Mutations in a nanobody designed against a bacterial phage-related protein

Target, a phage-related protein from bacteria: MYEHKSPDDLRNFPEEARRVAGFELRAIQNGVEPRDWKVMPTIGSGVKEIRIHVLGEWRVIYVAKLSDAVYVLHSFQKKGAKTNKNDIELARTRLQQIGGNL

Starting nanobody, numbered sequentially along the chain: QVQLQESGGGLVQAGGSLRLSCTVSGRISSYAFMGWFRQAAGKGREFVAAMGWSGDRPYHTDSVKGRFTISKDSAKNTMYLQMNSLKPEDTAVYYCAHMDGGGSITDEEEYDNWGQGTQVTVSS

All structures and outcomes described here are model predictions, not experimental results.

Trial 1. Phe33→Leu replaces a CDR1 ring that rests against Pro41 and Thr42 in a target loop. Computationally, this binder compares very unfavorably with the parent, here the starting design, which is kept. The variant cannot be placed reliably on the target, possibly because leucine covers the loop less well than a flat ring.

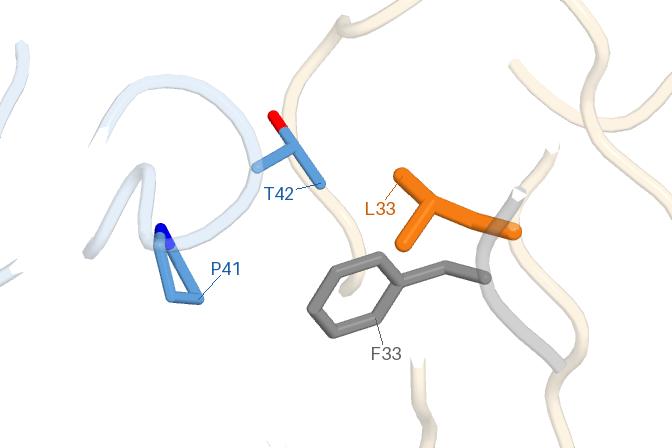
Phe33→Leu, with the old side chain in gray, the new one in orange, and target Pro41 and Thr42 in blue. Each close-up shows one of several predicted models, with close polar atoms joined by dashes; the text counts only contacts that most of the models share.

Trial 2. Phe33→Gln exchanges the same ring, on target Pro41 and Thr42, for an amide. If this mutation were made, binding would probably be severely compromised, so Phe33 stays. Again no dependable pose emerges. A flexible polar group is likely a poor partner for the nonpolar face of proline.

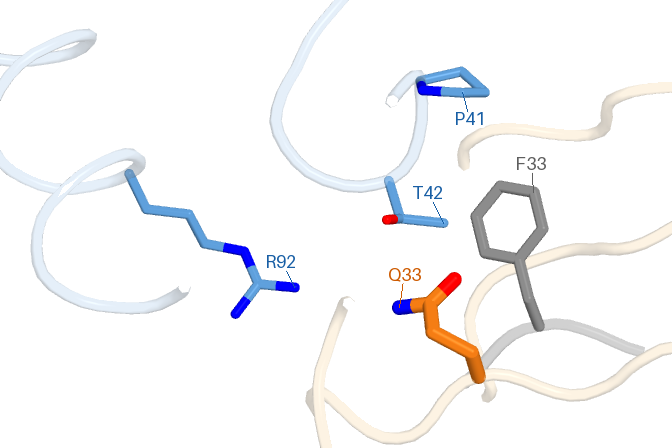
Phe33→Gln with target Pro41, Thr42 and Arg92.

Trial 3. Tyr31→Ile alters a CDR1 residue that has no consistent contact with the target. The mutation is predicted to yield a tighter binder, which becomes the parent. Ile31 only grazes Glu89 and Arg92 on a target helix, too little to explain the gain.

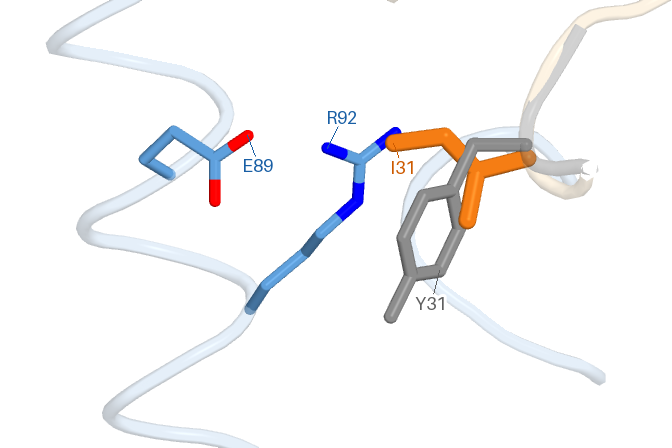
Tyr31→Ile with target Glu89 and Arg92.

Trial 4. Thr106→Phe enlarges a CDR3 residue that just reaches target Lys38. In the model, this variant binds better than the parent, and Phe106 is carried forward. The ring lies against Lys38 and Val39 on a target strand, probably burying the valine and the hydrocarbon stem of the lysine. Elsewhere, binder Gly102 gains a backbone hydrogen bond to target Thr42, while binder Arg57 loses its bond to the backbone of target Pro41.

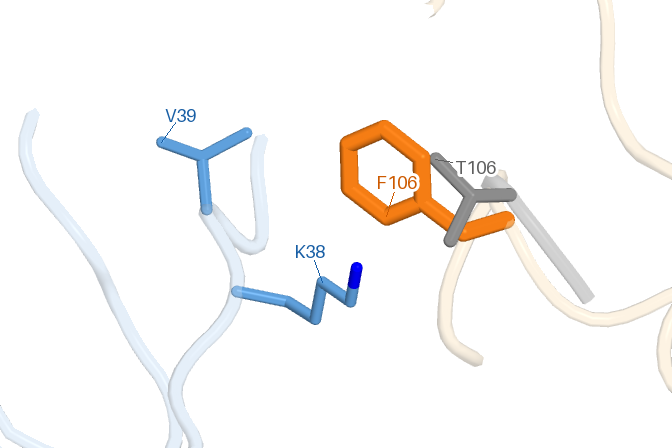
Thr106→Phe with target Lys38 and Val39.

Trial 5. Asp107→Arg reverses a CDR3 charge that forms a salt bridge with target Arg51 and lies near the like-charged target Glu49. With this change, binding would probably be greatly weakened, and the parent stands. No reliable pose is found. Facing Arg51 with another positive charge presumably outweighs any attraction to Glu49.

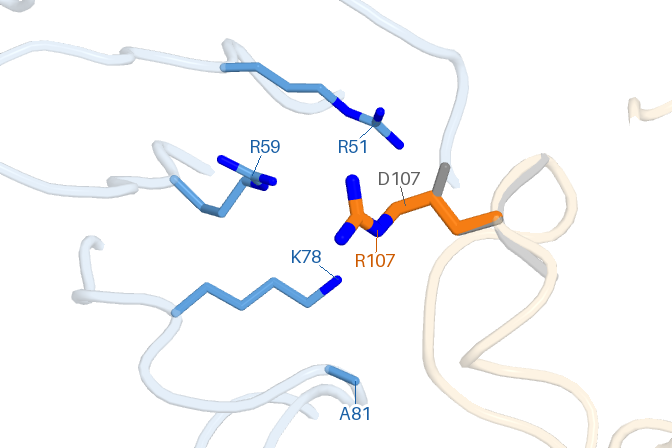
Asp107→Arg, overlaid on the parent's pose, with target Arg51, Arg59, Lys78 and Ala81.

Trial 6. Gly101→Arg adds a long, basic side chain where CDR3 brushes target Thr42 and Arg92. The mutation is predicted to yield a binder about equivalent to the parent and is not adopted. Arg101 hydrogen-bonds to the backbone of target Thr83 and leans on target Lys82, bringing like charges together. That repulsion, with the loss of the bond from binder Gly102 to target Thr42, may cancel the new contacts.

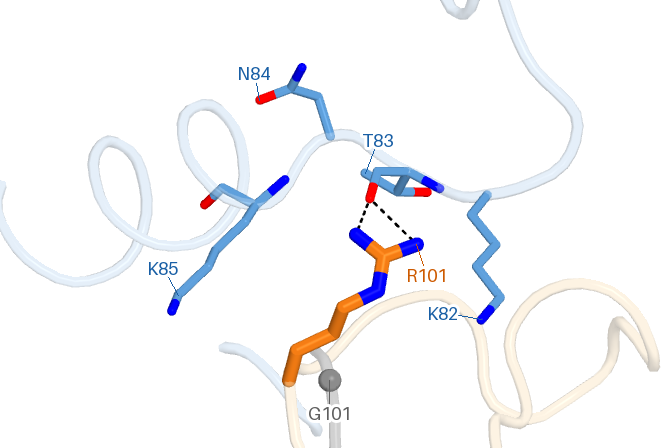
Gly101→Arg with target Lys82, Thr83, Asn84 and Lys85.

Trial 7. Asp107→Leu puts a nonpolar residue in place of the acid paired with target Arg51. Computationally, the variant binds far less well than the parent and is set aside. Leu107 merely skims target Lys78. The salt bridge disappears, as do the hydrogen bonds from binder Gly102 and Ser104 to target Thr42 and Arg51, respectively, suggesting that the aspartate also helps position CDR3.

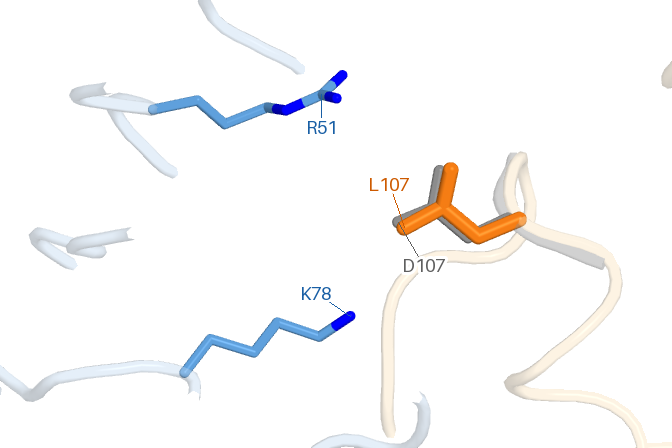
Asp107→Leu with target Arg51 and Lys78.

Trial 8. Glu110→Tyr replaces a CDR3 acid that pairs with target Lys78, lies against target Lys82 and Thr83, and hydrogen-bonds to the backbone and side chain of that threonine. If it were made, binding would probably suffer greatly, so Glu110 remains. The variant has no well-defined pose. A bulky, neutral phenol is unlikely to reproduce the carboxylate's polar network.

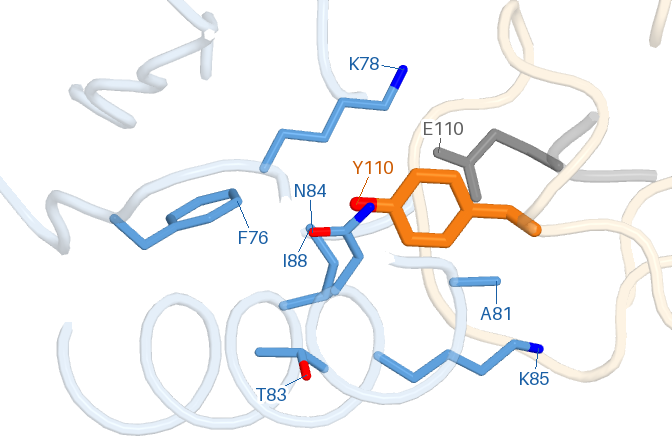
Glu110→Tyr with target residues including Phe76, Lys78, Ala81 and Thr83.

Trial 9. Asp107→Thr substitutes a small, neutral, polar residue for the partner of target Arg51. The mutation is predicted to yield a looser binder, and the parent is retained. Thr107 makes only glancing contact with target Ala81. Along with the Arg51 bridge, the binder loses the Gly102 and Ser104 hydrogen bonds and the bridge from Glu110 to target Lys78. Polarity without charge seems insufficient, although the penalty is smaller than with leucine or arginine.

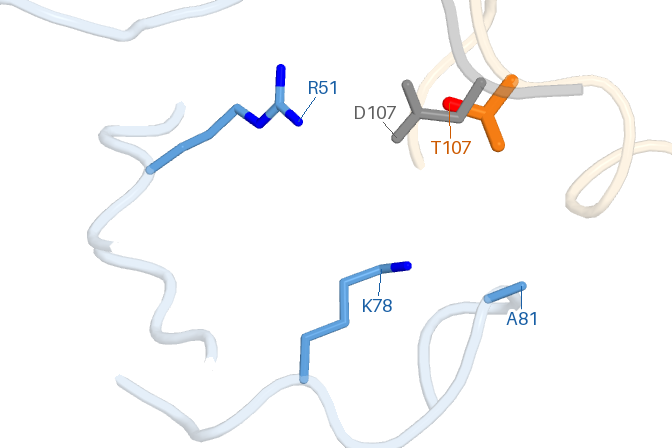
Asp107→Thr with target Arg51, Lys78 and Ala81.

Trial 10. Gly102→Lys adds a side chain to a CDR3 residue whose backbone hydrogen-bonds to target Thr42. Computationally, the variant fares far worse than the parent, and glycine is kept. Its position on the target is uncertain. Lysine may crowd the site or disfavor a backbone shape that glycine adopts easily.

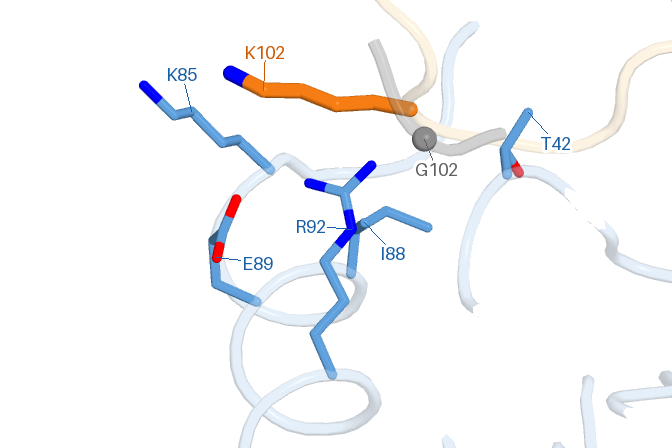
Gly102→Lys, overlaid on the parent's pose, with target Thr42, Lys85, Ile88, Glu89 and Arg92.

Trial 11. Phe106→Leu swaps the ring on target Lys38 and Val39 for a branched aliphatic group. If it were made, binding would probably be much poorer, so Phe106 stays. Leu106 retains only the Lys38 contact. Binder Ile105 now meets target Val39, and binder Arg57 contacts target Pro41 and bonds to its backbone, while binder Tyr59 leaves that proline. These shifts apparently cannot replace the ring's broader coverage.

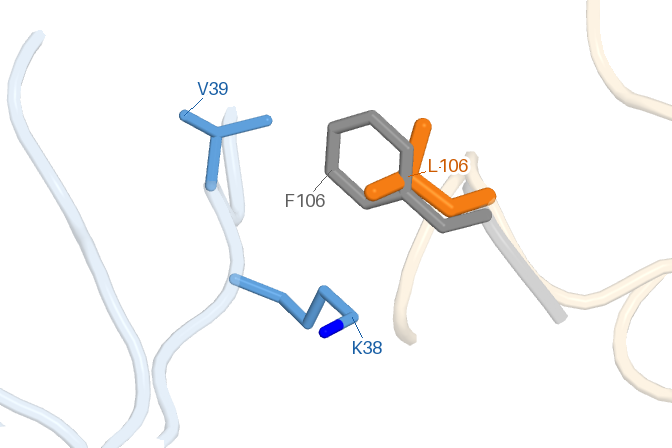
Phe106→Leu with target Lys38 and Val39.

Trial 12. Tyr59→Phe removes the hydroxyl from a CDR2 ring seated on target Val39 and Pro41. The mutation is expected to yield a binder on a par with the parent, which is kept. Phe59 makes the same contacts, implying that the hydroxyl contributes little.

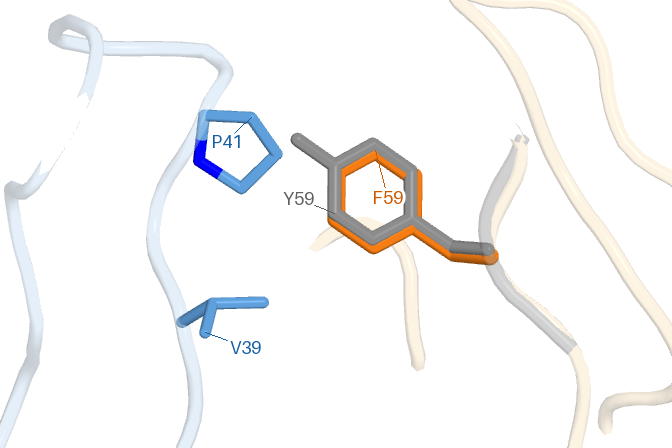
Tyr59→Phe with target Val39 and Pro41.

Trial 13. Phe33→Met places a flexible, nonpolar chain where the ring meets target Pro41 and Thr42. Computed binding is far less favorable than the parent's, and the mutation is dropped. Met33 touches both residues, so the contacts alone do not explain the loss. Taken with leucine and glutamine, the result suggests a need for a rigid aromatic face.

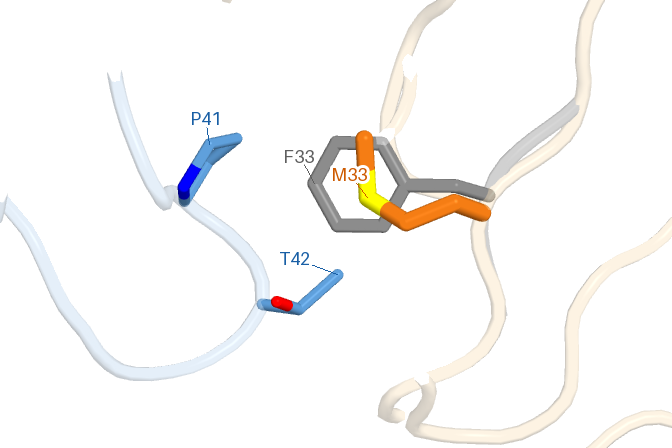
Phe33→Met with target Pro41 and Thr42.

Trial 14. Gly101→Asp introduces a short acid where glycine lightly touches target Thr42 and Arg92. With this mutation, binding would probably be improved, and the variant becomes the parent. Asp101 forms a salt bridge with target Arg92 and a backbone hydrogen bond to target Lys82. These gains appear to outweigh repulsion from nearby target Glu89.

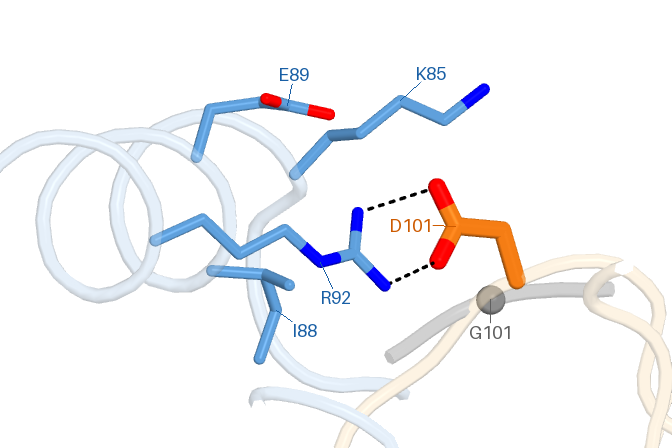
Gly101→Asp with target Lys85, Ile88, Glu89 and Arg92.

Trial 15. Gly102→Tyr puts a large ring on the residue that bonds through its backbone to target Thr42. The mutation is predicted to yield a much looser binder and is not retained. Tyr102 lies on target Ile88, Glu89 and Arg92, but the Thr42 bond is gone. Binder Asp101 also loses its bond to target Lys82, and binder Glu109 its salt bridge with target Lys78. Accommodating the ring probably displaces CDR3.

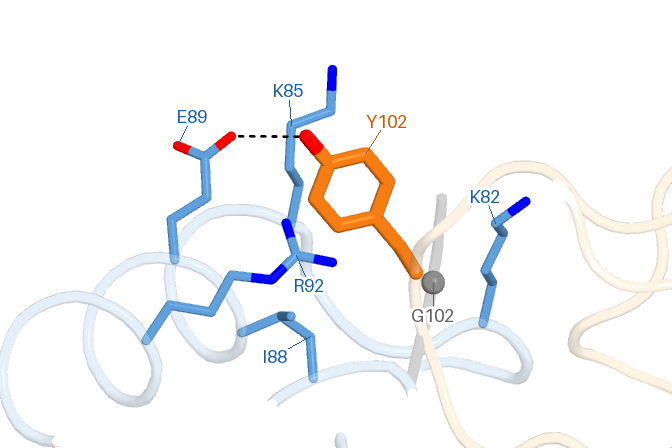
Gly102→Tyr with target Lys82, Lys85, Ile88, Glu89 and Arg92.

Trial 16. Asp101→Glu lengthens the acid that pairs with target Arg92 and makes a backbone bond to target Lys82. Computationally, this binder compares unfavorably with the parent, so Asp101 stays. Glu101 instead rests on and pairs with target Lys85, still near target Glu89. Binder Glu110 gains a backbone bond to target Lys82, but binder Gly102 and Glu109 lose their links to target Thr42 and Lys78. The extra length seems to redirect the charge and unsettle the loop.

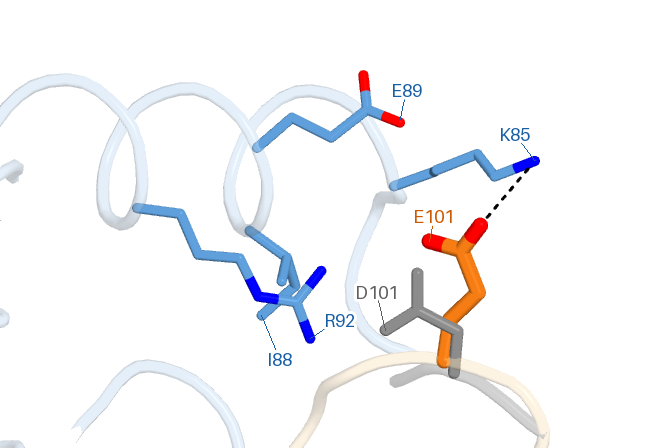
Asp101→Glu with target Lys85, Ile88, Glu89 and Arg92.

Trial 17. Glu110→Asp shortens the acid that engages target Lys78, Lys82 and Thr83. If it were made, binding would probably be little changed, and the parent is kept. Asp110 preserves the Lys78 bridge and Thr83 hydrogen bonds, and makes a backbone bond to Lys82. Binder Asp101 trades its bond to target Lys82 for a bridge to target Lys85, binder Gly102 loses its bond, and binder Asp107 nears target Glu49. The carboxylate appears to matter more here than chain length.

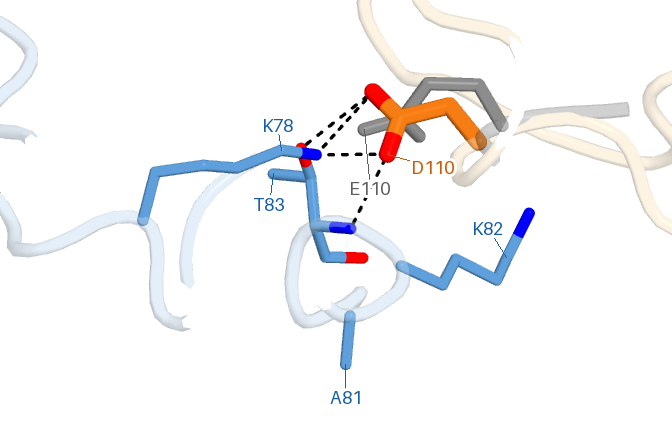
Glu110→Asp with target Lys78, Ala81, Lys82 and Thr83.

The best design carries Tyr31→Ile/Gly101→Asp/Thr106→Phe. It is predicted to bind far better than the starting nanobody, and its interface is modelled with confidence.

Final sequence: QVQLQESGGGLVQAGGSLRLSCTVSGRISSIAFMGWFRQAAGKGREFVAAMGWSGDRPYHTDSVKGRFTISKDSAKNTMYLQMNSLKPEDTAVYYCAHMDDGGSIFDEEEYDNWGQGTQVTVSS

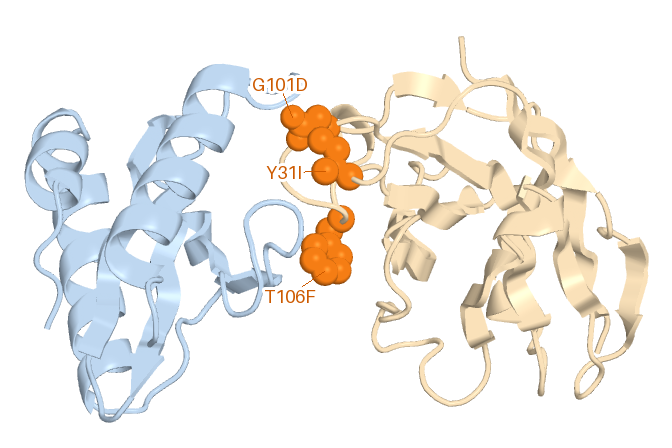
The final complex, with the target in pale blue, the binder in pale orange, and side chains that differ from the start as orange spheres.

The predictions favor aromatic rings against the target stretch from Lys38 to Thr42: binder Phe33 on Pro41 and Thr42, Phe106 on Lys38 and Val39, and either tyrosine or phenylalanine at position 59 on Val39 and Pro41. At binder position 31, isoleucine is preferred to tyrosine, for reasons the contacts leave open.

They also favor an acidic CDR3 facing the target's basic residues. Binder Asp101 pairs with target Arg92, Asp107 with Arg51, and Glu110 with Lys78. Position 101 prefers the shorter acid, whereas position 110 accepts either. Binder Glu109 and Asp112 add salt bridges to target Lys78 and Lys82, although neither is tested by mutation. Binder Gly102 and Gly103 hold target Thr42 through backbone hydrogen bonds.

In the binder, the predictions argue against nonaromatic replacements at positions 33 and 106, loss of the negative charge at 107 or 110, and large side chains at 102, even where these make new contacts.